# Lecture Notes: A Minibinder Against an Antibiotic Biosynthesis Monooxygenase

The target is an antibiotic biosynthesis monooxygenase from Pseudomonadota, possibly one domain of it.

Target sequence: MFKPLIAAVTLALAGGARAQPVVLINPFEVSPGQEEVALRAWEQSAEFLAKQPGYRSTRLHRALLSNARFTFINVAEWDSMEAFEMATRAMQGERREPPPEGVKSNPALYQVIRN

Starting binder sequence: MLGRIDIYEDGDLVAVRNFELTPEGTVDIYALPGPSAEEKRIRRFAARVLSRLFPGYDVRFIELDWGLAQ

Backbone model:
Amino acid sequence: MFKPLIAAVTLALAGGARAQPVVLINPFEVSPGQEEVALRAWEQSAEFLAKQPGYRSTRLHRALLSNARFTFINVAEWDSMEAFEMATRAMQGERREPPPEGVKSNPALYQVIRN
Amino acid sequence: MLGRIDIYEDGDLVAVRNFELTPEGTVDIYALPGPSAEEKRIRRFAARVLSRLFPGYDVRFIELDWGLAQ
Repeated sequence: MFKPLIAAVTLALAGGARAQPVVLINPFEVSPGQEEVALRAWEQSAEFLAKQPGYRSTRLHRALLSNARFTFINVAEWDSMEAFEMATRAMQGERREPPPEGVKSNPALYQVIRN
Repeated sequence: MLGRIDIYEDGDLVAVRNFELTPEGTVDIYALPGPSAEEKRIRRFAARVLSRLFPGYDVRFIELDWGLAQ
């Protein structure tokens, strides 16, 4: 039985079919004692990304209770998925150290569907 | 110039990839690292479609690690 793939291709005039804002939500699993290392790495990335086209905001949250699975959760807003990806590409082109040991990120992009 | 390729299987959207036509004559397709068998299938299809749509451009994949982003 055939299961062919079908493509729709669109080209951006001023952000393609009306660029939609996206929210990056990145929960961090942090090993005990690695909190300051995680924060320093995050601050370096945040400083770079805050200067990129399409950046809106970022808010890093700390868990209130010590048994939470995610020590930190970052919530960042971007003008579009395209802006976020271009900013990420620009940051990867910069020399960066490996991710800190004991810090695992779980990033994904979301859209607001309820207010 | 920026573009997007939406890929469907049986009417279901199974992949979305942003791409850029560069002044150097490439189609840079943004992709996540760590290619599974399904990702390899998607990449081959995307490359085939975009190389036919933009003859004279070389297709390449730009792997993005979103964990580095924040």

Every structure here was modelled and every effect on binding computed from such models, so read each as a prediction, not a measurement.

## The C-terminal tail and strand 1

The first mutant carried G67->N and Q70->T, both in the binder's C-terminal loop. G67 only grazed the target's N26, S105 and P107. Q70 did more: its backbone hydrogen-bonded to target N26, it lay against L49, and it hydrogen-bonded to T58 and N74. The mutant scored about level with the starting design, which stayed on as the parent sequence. N67 gained a hydrogen bond to target S105, while T70 rested on W42 and kept only a backbone bond to N74. Gains and losses may simply have cancelled.

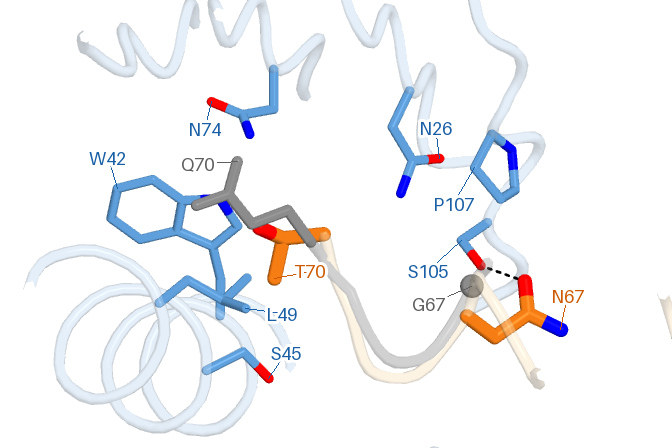
Close-up of Q70->T and G67->N near target residues N26, W42, S45, L49, N74, S105 and P107, with old side chains gray, new ones orange and the target's residues blue. Only one of the repeated predictions is pictured each time, with dashes for its possible hydrogen bonds; a bond that most other predictions lack is treated as absent in the text.

The next mutant combined R4->P, in strand 1, with Y30->L, in strand 3. R4 paired backbone to backbone with target T10, and Y30 lay against target E85 and R89. This was a far poorer predicted binder, and the parent sequence was kept. The model gave no trustworthy placement, so there are no new contacts to read. Proline fits badly into a β-strand, which probably threatened the pairing with T10, but the two substitutions were not separated.

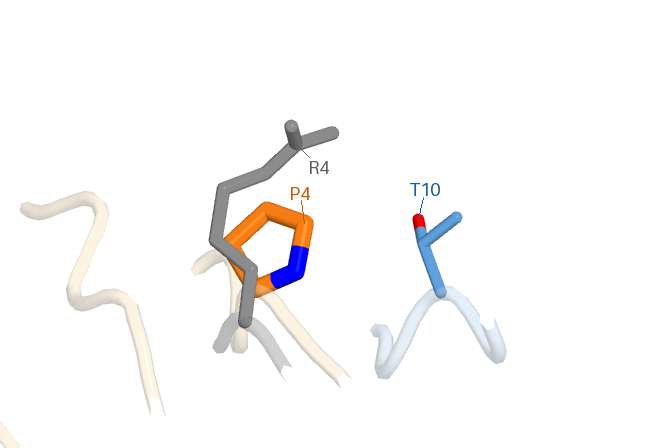
Close-up of R4->P beside target T10.

Another mutant joined R4->L in strand 1, D10->E in the loop after it, and L50->Y in helix 1. R4 again supplied the backbone pairing with target T10, D10 brushed K3 and P4, and L50 sat against V9. The modelled interaction became far weaker, and the parent sequence stood. Here too the binder could not be placed reliably. Tyrosine is much bulkier than leucine, so crowding at position 50 is one possible cause among three.

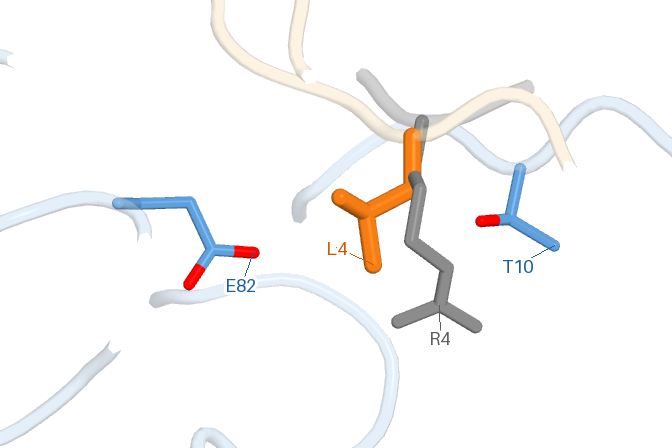
Close-up of R4->L near target T10 and E82, with the mutant laid onto the earlier design's pose.

## Strand 2 and the C-terminal loop

Next came N18->R in strand 2, I42->V in helix 1 and Q70->F in the tail. N18 lay against target E82 and hydrogen-bonded to E85; I42 had only slight contact with L5; Q70 had the contacts with N26, L49, T58 and N74 described above. The mutant scored far below the parent sequence, which was retained, and its pose was too uncertain to interpret. Q70->T had held level without the bond to T58, so phenylalanine's bulk may matter more than that lost bond, though N18->R and I42->V are equally open to suspicion.

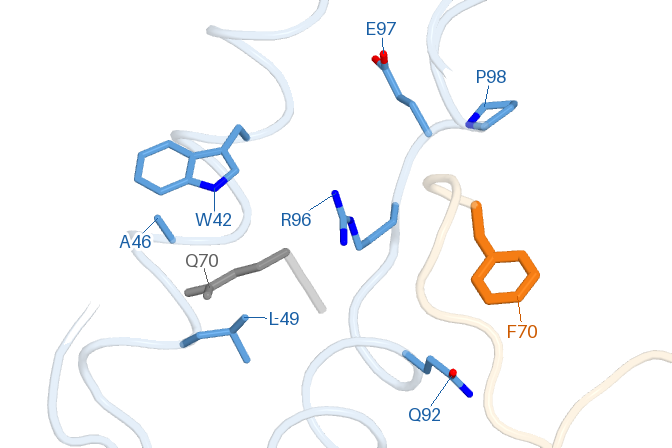
Close-up of Q70->F near target W42, A46, L49, Q92, R96, E97 and P98, with the mutant laid onto the earlier design's pose.

A further mutant held G3->L in strand 1, with W66->Y and A69->L in the C-terminal loop. G3 skimmed target T10, L11 and A12. W66 covered M81, F84, P107, A108 and L109, and A69 touched F84 and T88. Predicted binding was about the same, so the parent sequence did not change. L3 now rested on target L11, Y66 kept F84, P107 and L109 while adding a hydrogen bond to E85, and L69 reached F28, A41 and P100. Elsewhere, N18, F19 and L50 each lost a contact, which perhaps offset the gains.

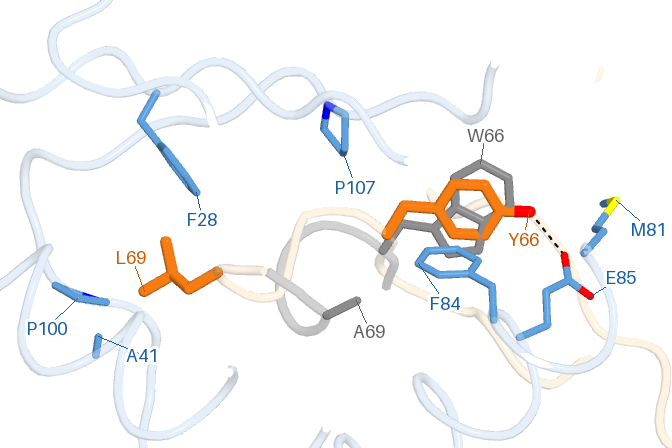
Close-up of W66->Y and A69->L near target F28, A41, M81, F84, E85, P100 and P107.

The following mutant had N18->Q in strand 2, E63->L in strand 4 and L64->A in the loop beyond. N18 served target E82 and E85, the backbone of E63 hydrogen-bonded to Q92, and L64 lay across E85, T88 and R89. The result was a far poorer predicted binder, and the parent sequence remained. No dependable pose emerged. Alanine is much smaller than leucine, so lost coverage at 64 probably contributed, but the share of each substitution is unknown.

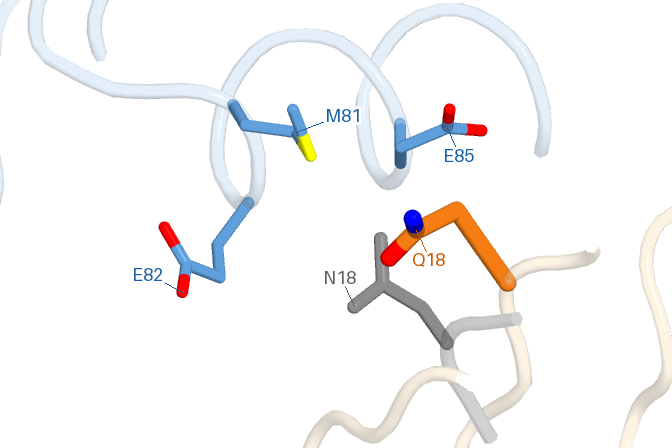
Close-up of N18->Q near target M81, E82 and E85.

In the next mutant, D28->N in strand 3 was joined by L68->I and Q70->E in the tail. D28 formed a salt bridge with target R89, the backbone of L68 bonded to S45, and Q70 held its usual group of contacts. The mutant scored below the parent sequence, which was kept. The whole pose shifted. N28 hydrogen-bonded to target E85 instead, I68 merely skimmed S45 and N74, and E70 kept just a backbone bond to N74. The binder's E20 also left R89 for target R18. Asparagine has no charge to offer R89, a likely part of the loss.

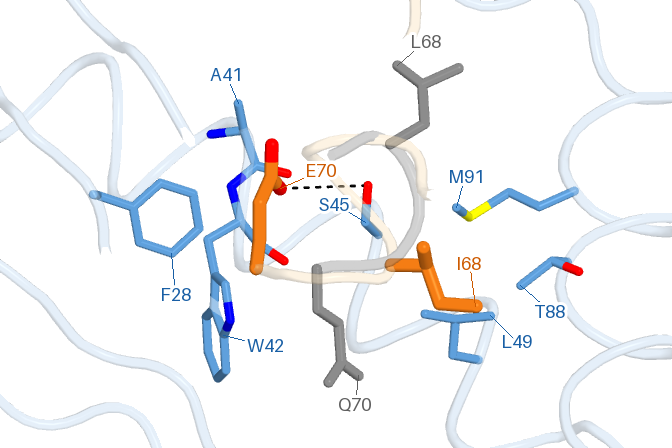
Close-up of Q70->E and L68->I near target F28, A41, W42, S45, L49, T88 and M91.

Y8->W in strand 1, L68->T and Q70->S made up another mutant. Y8 paired backbone to backbone with target I6, L68 gave a backbone bond to S45, and Q70 touched N26, L49, T58 and N74. It ranked level with the parent sequence, in predicted terms, and was not carried forward. W8 kept its pairing and added contact with target A8; T68 kept its backbone bond; S70 retained only one, to N74. Backbone bonds depend less on side-chain identity, which may explain the tolerance.

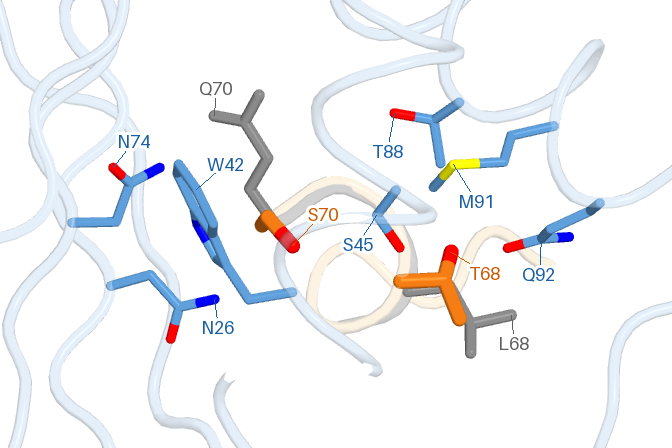
Close-up of Q70->S and L68->T near target N26, W42, S45, N74, T88, M91 and Q92.

The next mutant brought together I5->M in strand 1, L50->W in helix 1 and L64->Q in the C-terminal loop. I5 lay against target A7 and V9, L50 against V9, and L64 against E85, T88 and R89. The modelled interaction was far weaker, so the parent sequence held its place. Its placement on the target was again unreliable. A second large aromatic at position 50 had appeared in a failing mutant, which fits a limit on size there without proving one.

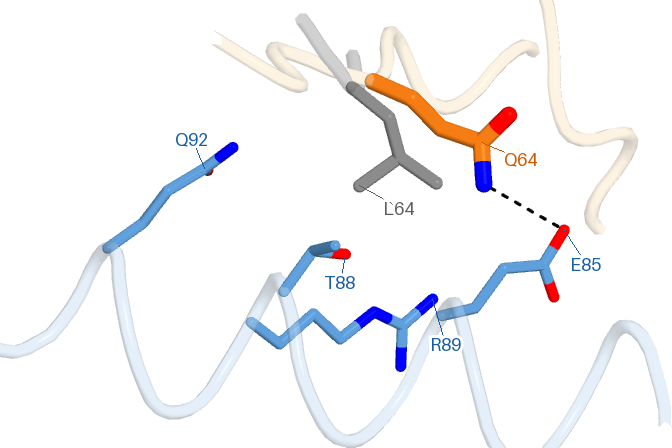
Close-up of L64->Q near target E85, T88, R89 and Q92.

## Strand 1, strand 2 and helix 1

This mutant carried R4->E in strand 1, E20->N in strand 2 and F45->T in helix 1. R4 paired with target T10 through its backbone, E20 formed a salt bridge with R89, and F45 covered L5, I6 and A7. It was a far poorer predicted binder, and the parent sequence was retained. E4 kept the backbone pairing, but N20 turned to target E85, T45 reached only L5, and the pose shifted, leaving the binder's D28 near the like-charged E85. Losing a charge partner for R89 and a large greasy ring from the helix probably both hurt.

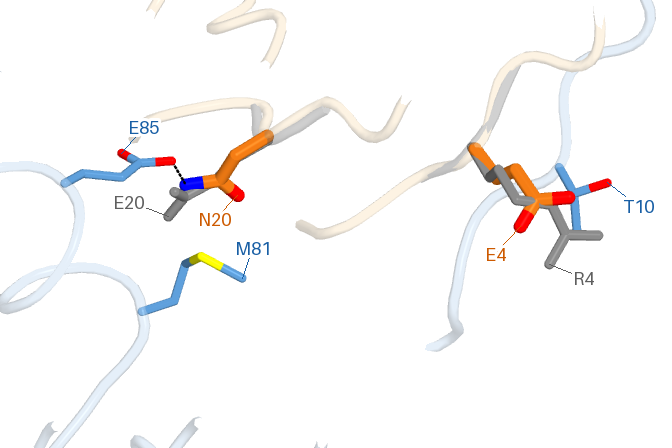
Close-up of R4->E and E20->N near target T10, M81 and E85, with the old binder laid onto the new pose.

F19->I in strand 2 and V49->E in helix 1 were tried together. F19 lay against target V9 and L11, while V49 touched A7. The mutant scored far below the parent sequence, which was left unchanged. I19 kept only slight contact with V9 and L11, and E49 still touched A7. The salt bridge from the binder's E20 to target R89 disappeared as well. A smaller side chain at 19 and a charge set against nonpolar alanine at 49 are both plausible causes.

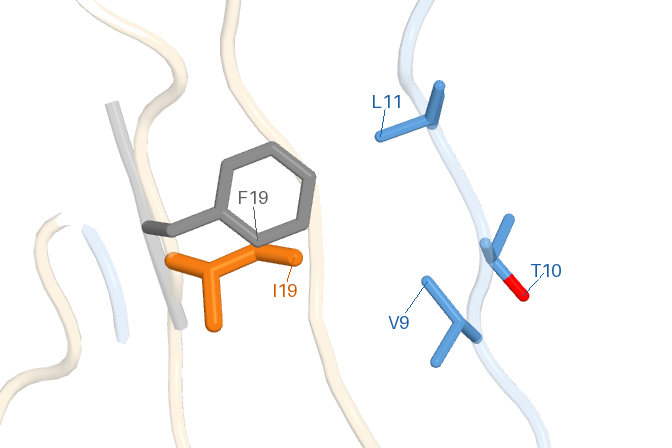
Close-up of F19->I near target V9, T10 and L11.

The next mutant contained I7->L and E9->R in strand 1, plus I62->L in strand 4. I7 rested on target L5, E9 on K3 and L5, and I62 on R89. Predicted binding was worse, and the parent sequence stayed. L7 moved to target A7, R9 hydrogen-bonded to the backbone of K3, and L62 scarcely met R89. Both salt bridges to R89, from the binder's E20 and D28, were gone, a probable reason for the drop, though which substitution disturbed them is unclear.

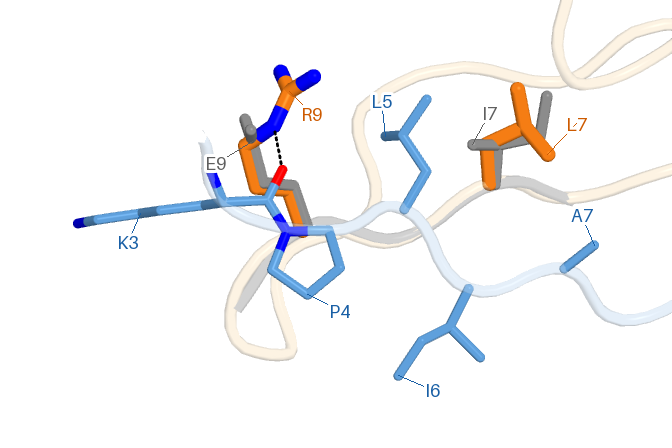
Close-up of E9->R and I7->L near target K3, P4, L5, I6 and A7, with the old binder laid onto the new pose.

## Strands 2 and 3 with the C-terminal loop

N18->T in strand 2 was combined with W66->Y and Q70->N in the C-terminal loop. N18 lay against target E82 and bonded to E85, W66 covered M81, F84, P107, A108 and L109, and Q70 reached N26, L49, T58 and N74. This was a better predicted binder, and it became the new parent sequence. T18 reproduced both of N18's contacts. Y66 gave up M81 and A108 but hydrogen-bonded to target E85, and N70 rested on W42 and S45 with a backbone bond to N74. Tyrosine's polar hydroxyl suits acidic E85, yet W66->Y had only drawn level in other company, so the credit belongs to the group.

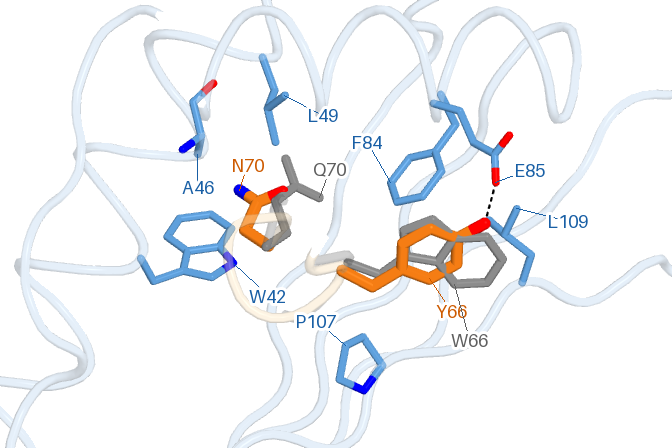
Close-up of Q70->N and W66->Y near target W42, A46, L49, F84, E85, P107 and L109.

On this parent, a mutant took Y30->D in strand 3 with I62->L and E63->H in strand 4. Y30 now lay against target E85, M86 and R89; I62 met R89; E63 gave a backbone bond to Q92. The modelled interaction became far weaker, and the parent sequence was kept. No pose could be trusted. An acid at position 30 would sit near the like-charged E85, a possible penalty, but the other two substitutions may share the blame.

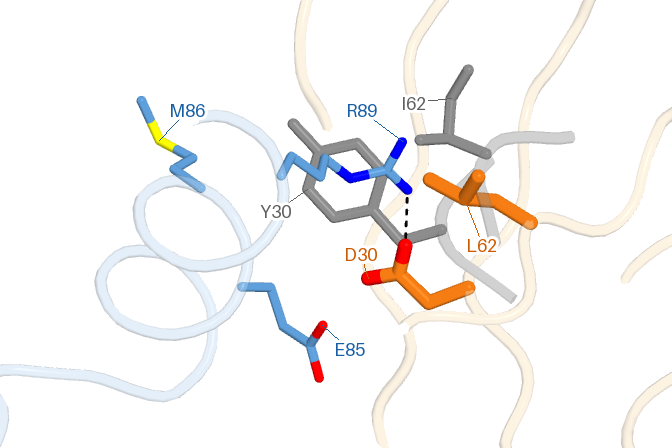
Close-up of Y30->D and I62->L near target E85, M86 and R89.

Another mutant had D6->E in strand 1, with V16->A and T18->L in strand 2. D6 paired backbone to backbone with target A8, V16 touched M81, and T18 served E82 and E85. It scored below the parent sequence, which did not change. E6 kept its pairing, A16 only grazed M81, and L18 lay against both acids without a hydrogen bond. Leucine's nonpolar side chain cannot replace threonine's bond to E85, so position 18 is a reasonable suspect.

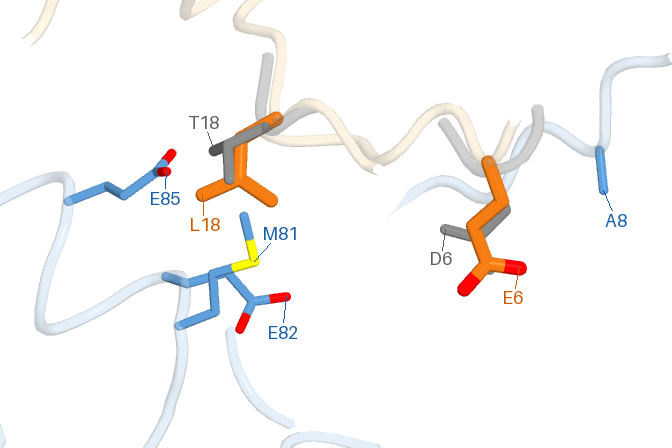
Close-up of T18->L and D6->E near target A8, M81, E82 and E85.

V16->A returned, this time with Y30->L in strand 3. V16 lay against target M81, and Y30 against E85, M86 and R89. The pair was a better predicted binder and became the parent sequence. A16 still touched M81, while L30 kept only E85. The binder's T18, however, gained contact with target E85 and M86. The two smaller side chains may have made room for that, although neither was tested alone.

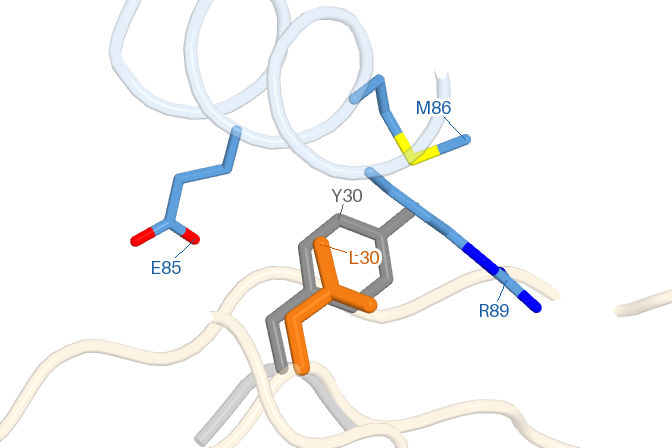
Close-up of Y30->L near target E85, M86 and R89.

The next mutant put R17->Y in strand 2, L32->R in the loop after strand 3 and L68->F in the C-terminal loop. R17 just grazed target M81, L32 had no steady contact, and L68 touched F28. Predicted binding improved again, and this mutant replaced the parent sequence. Y17 had no lasting contact, R32 hydrogen-bonded to the backbone of target P107, and F68 spread over A41, P98, P99, P100 and V103, with backbone bonds to N26 and S105. A large aromatic ring suits a proline-rich, nonpolar surface, so F68 probably helped, but the three changes arrived together.

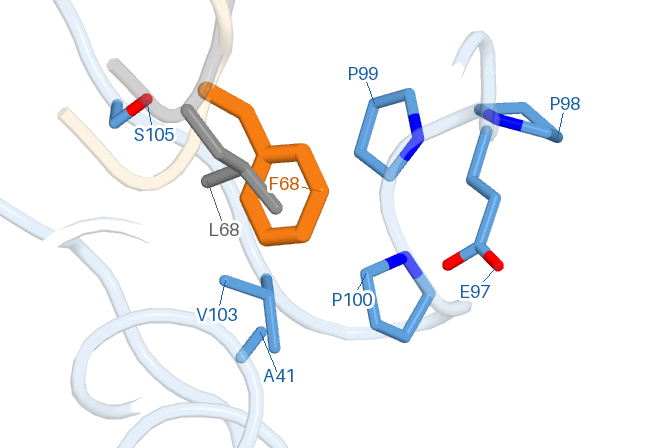
Close-up of L68->F near target A41, E97, P98, P99, P100, V103 and S105.

## Strand 1, strand 3 and helix 1

I5->T in strand 1 was paired with L30->V in strand 3. I5 rested on target A7 and V9, and L30 on E85 and R89. The mutant came out about even with the parent sequence in the predictions and was not adopted. T5 had only light contact with A7, A8 and V9, and V30 kept E85 but not R89. The binder's T18 and E63 also lost contacts. Why so many losses cost so little is not explained by the contacts.

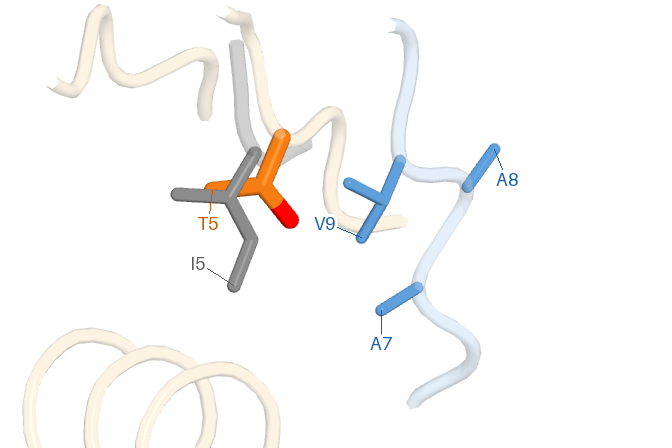
Close-up of I5->T near target A7, A8 and V9.

A mutant with A16->I in strand 2, R32->K in the loop after strand 3 and F45->Y in helix 1 followed. A16 touched target M81, R32 bonded to the backbone of P107, and F45 covered L5, I6 and A7. No clear change in predicted binding resulted, so the parent sequence remained. I16 kept M81, K32 lost its steady contact, and Y45 kept all three neighbours while hydrogen-bonding to the backbones of L5 and A7. The binder's N70 lost contact with target L24 and T88, which may have balanced that gain.

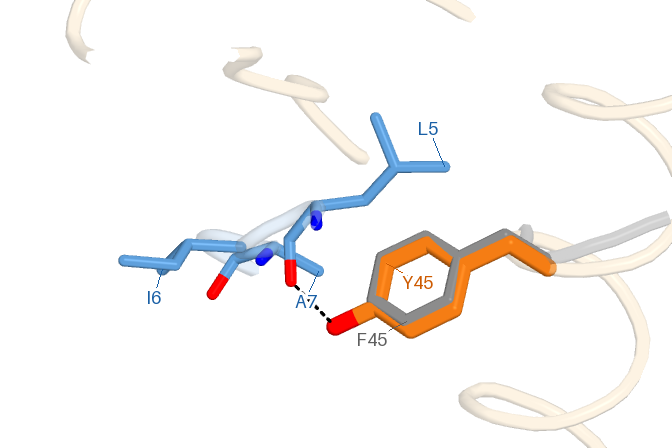
Close-up of F45->Y near target L5, I6 and A7.

## The complete interface

The best design overall was the mutant with R17->Y, L32->R and L68->F, built on the two earlier improvements. It was a far better predicted binder than the starting design.

Final binder sequence: MLGRIDIYEDGDLVAAYTFELTPEGTVDILARPGPSAEEKRIRRFAARVLSRLFPGYDVRFIELDYGFAN

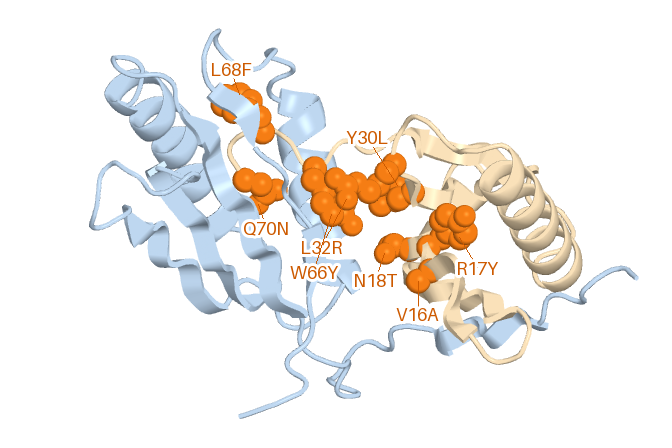
The whole final complex, with the target pale blue, the binder pale orange, and the side chains that differ from the start shown as orange spheres.

## What this target wants from a binder

The predictions favor a binder strand that pairs through its backbone with the target's I6 to A12 edge. Keep R4: proline, leucine and glutamate there all appeared in much weaker mutants, though never alone. Behind that strand, the predictions favor nonpolar side chains facing target L5 to L11: F19, V49, L50, L53 and an aromatic at 45, where tyrosine held level. Avoid a charge at 49 and large aromatics at 50, with the caution that each was tested in company.

Around target R89, the predictions favor acids at 20 and 28, as mutants that lost either salt bridge scored lower. Near target E85, they favor a small polar residue at 18 and a modest nonpolar one at 30; an acid at 30 looks risky. L64 is best left alone, since neither alanine nor glutamine appeared in a successful mutant.

In the C-terminal loop, tyrosine at 66 and phenylalanine at 68 are favored, the latter against the target's prolines. Position 70 seems to accept small polar residues such as asparagine, threonine or serine, while phenylalanine and glutamate appeared only in weaker mutants. Because nearly every result came from combined substitutions, these remain working preferences, best checked one position at a time.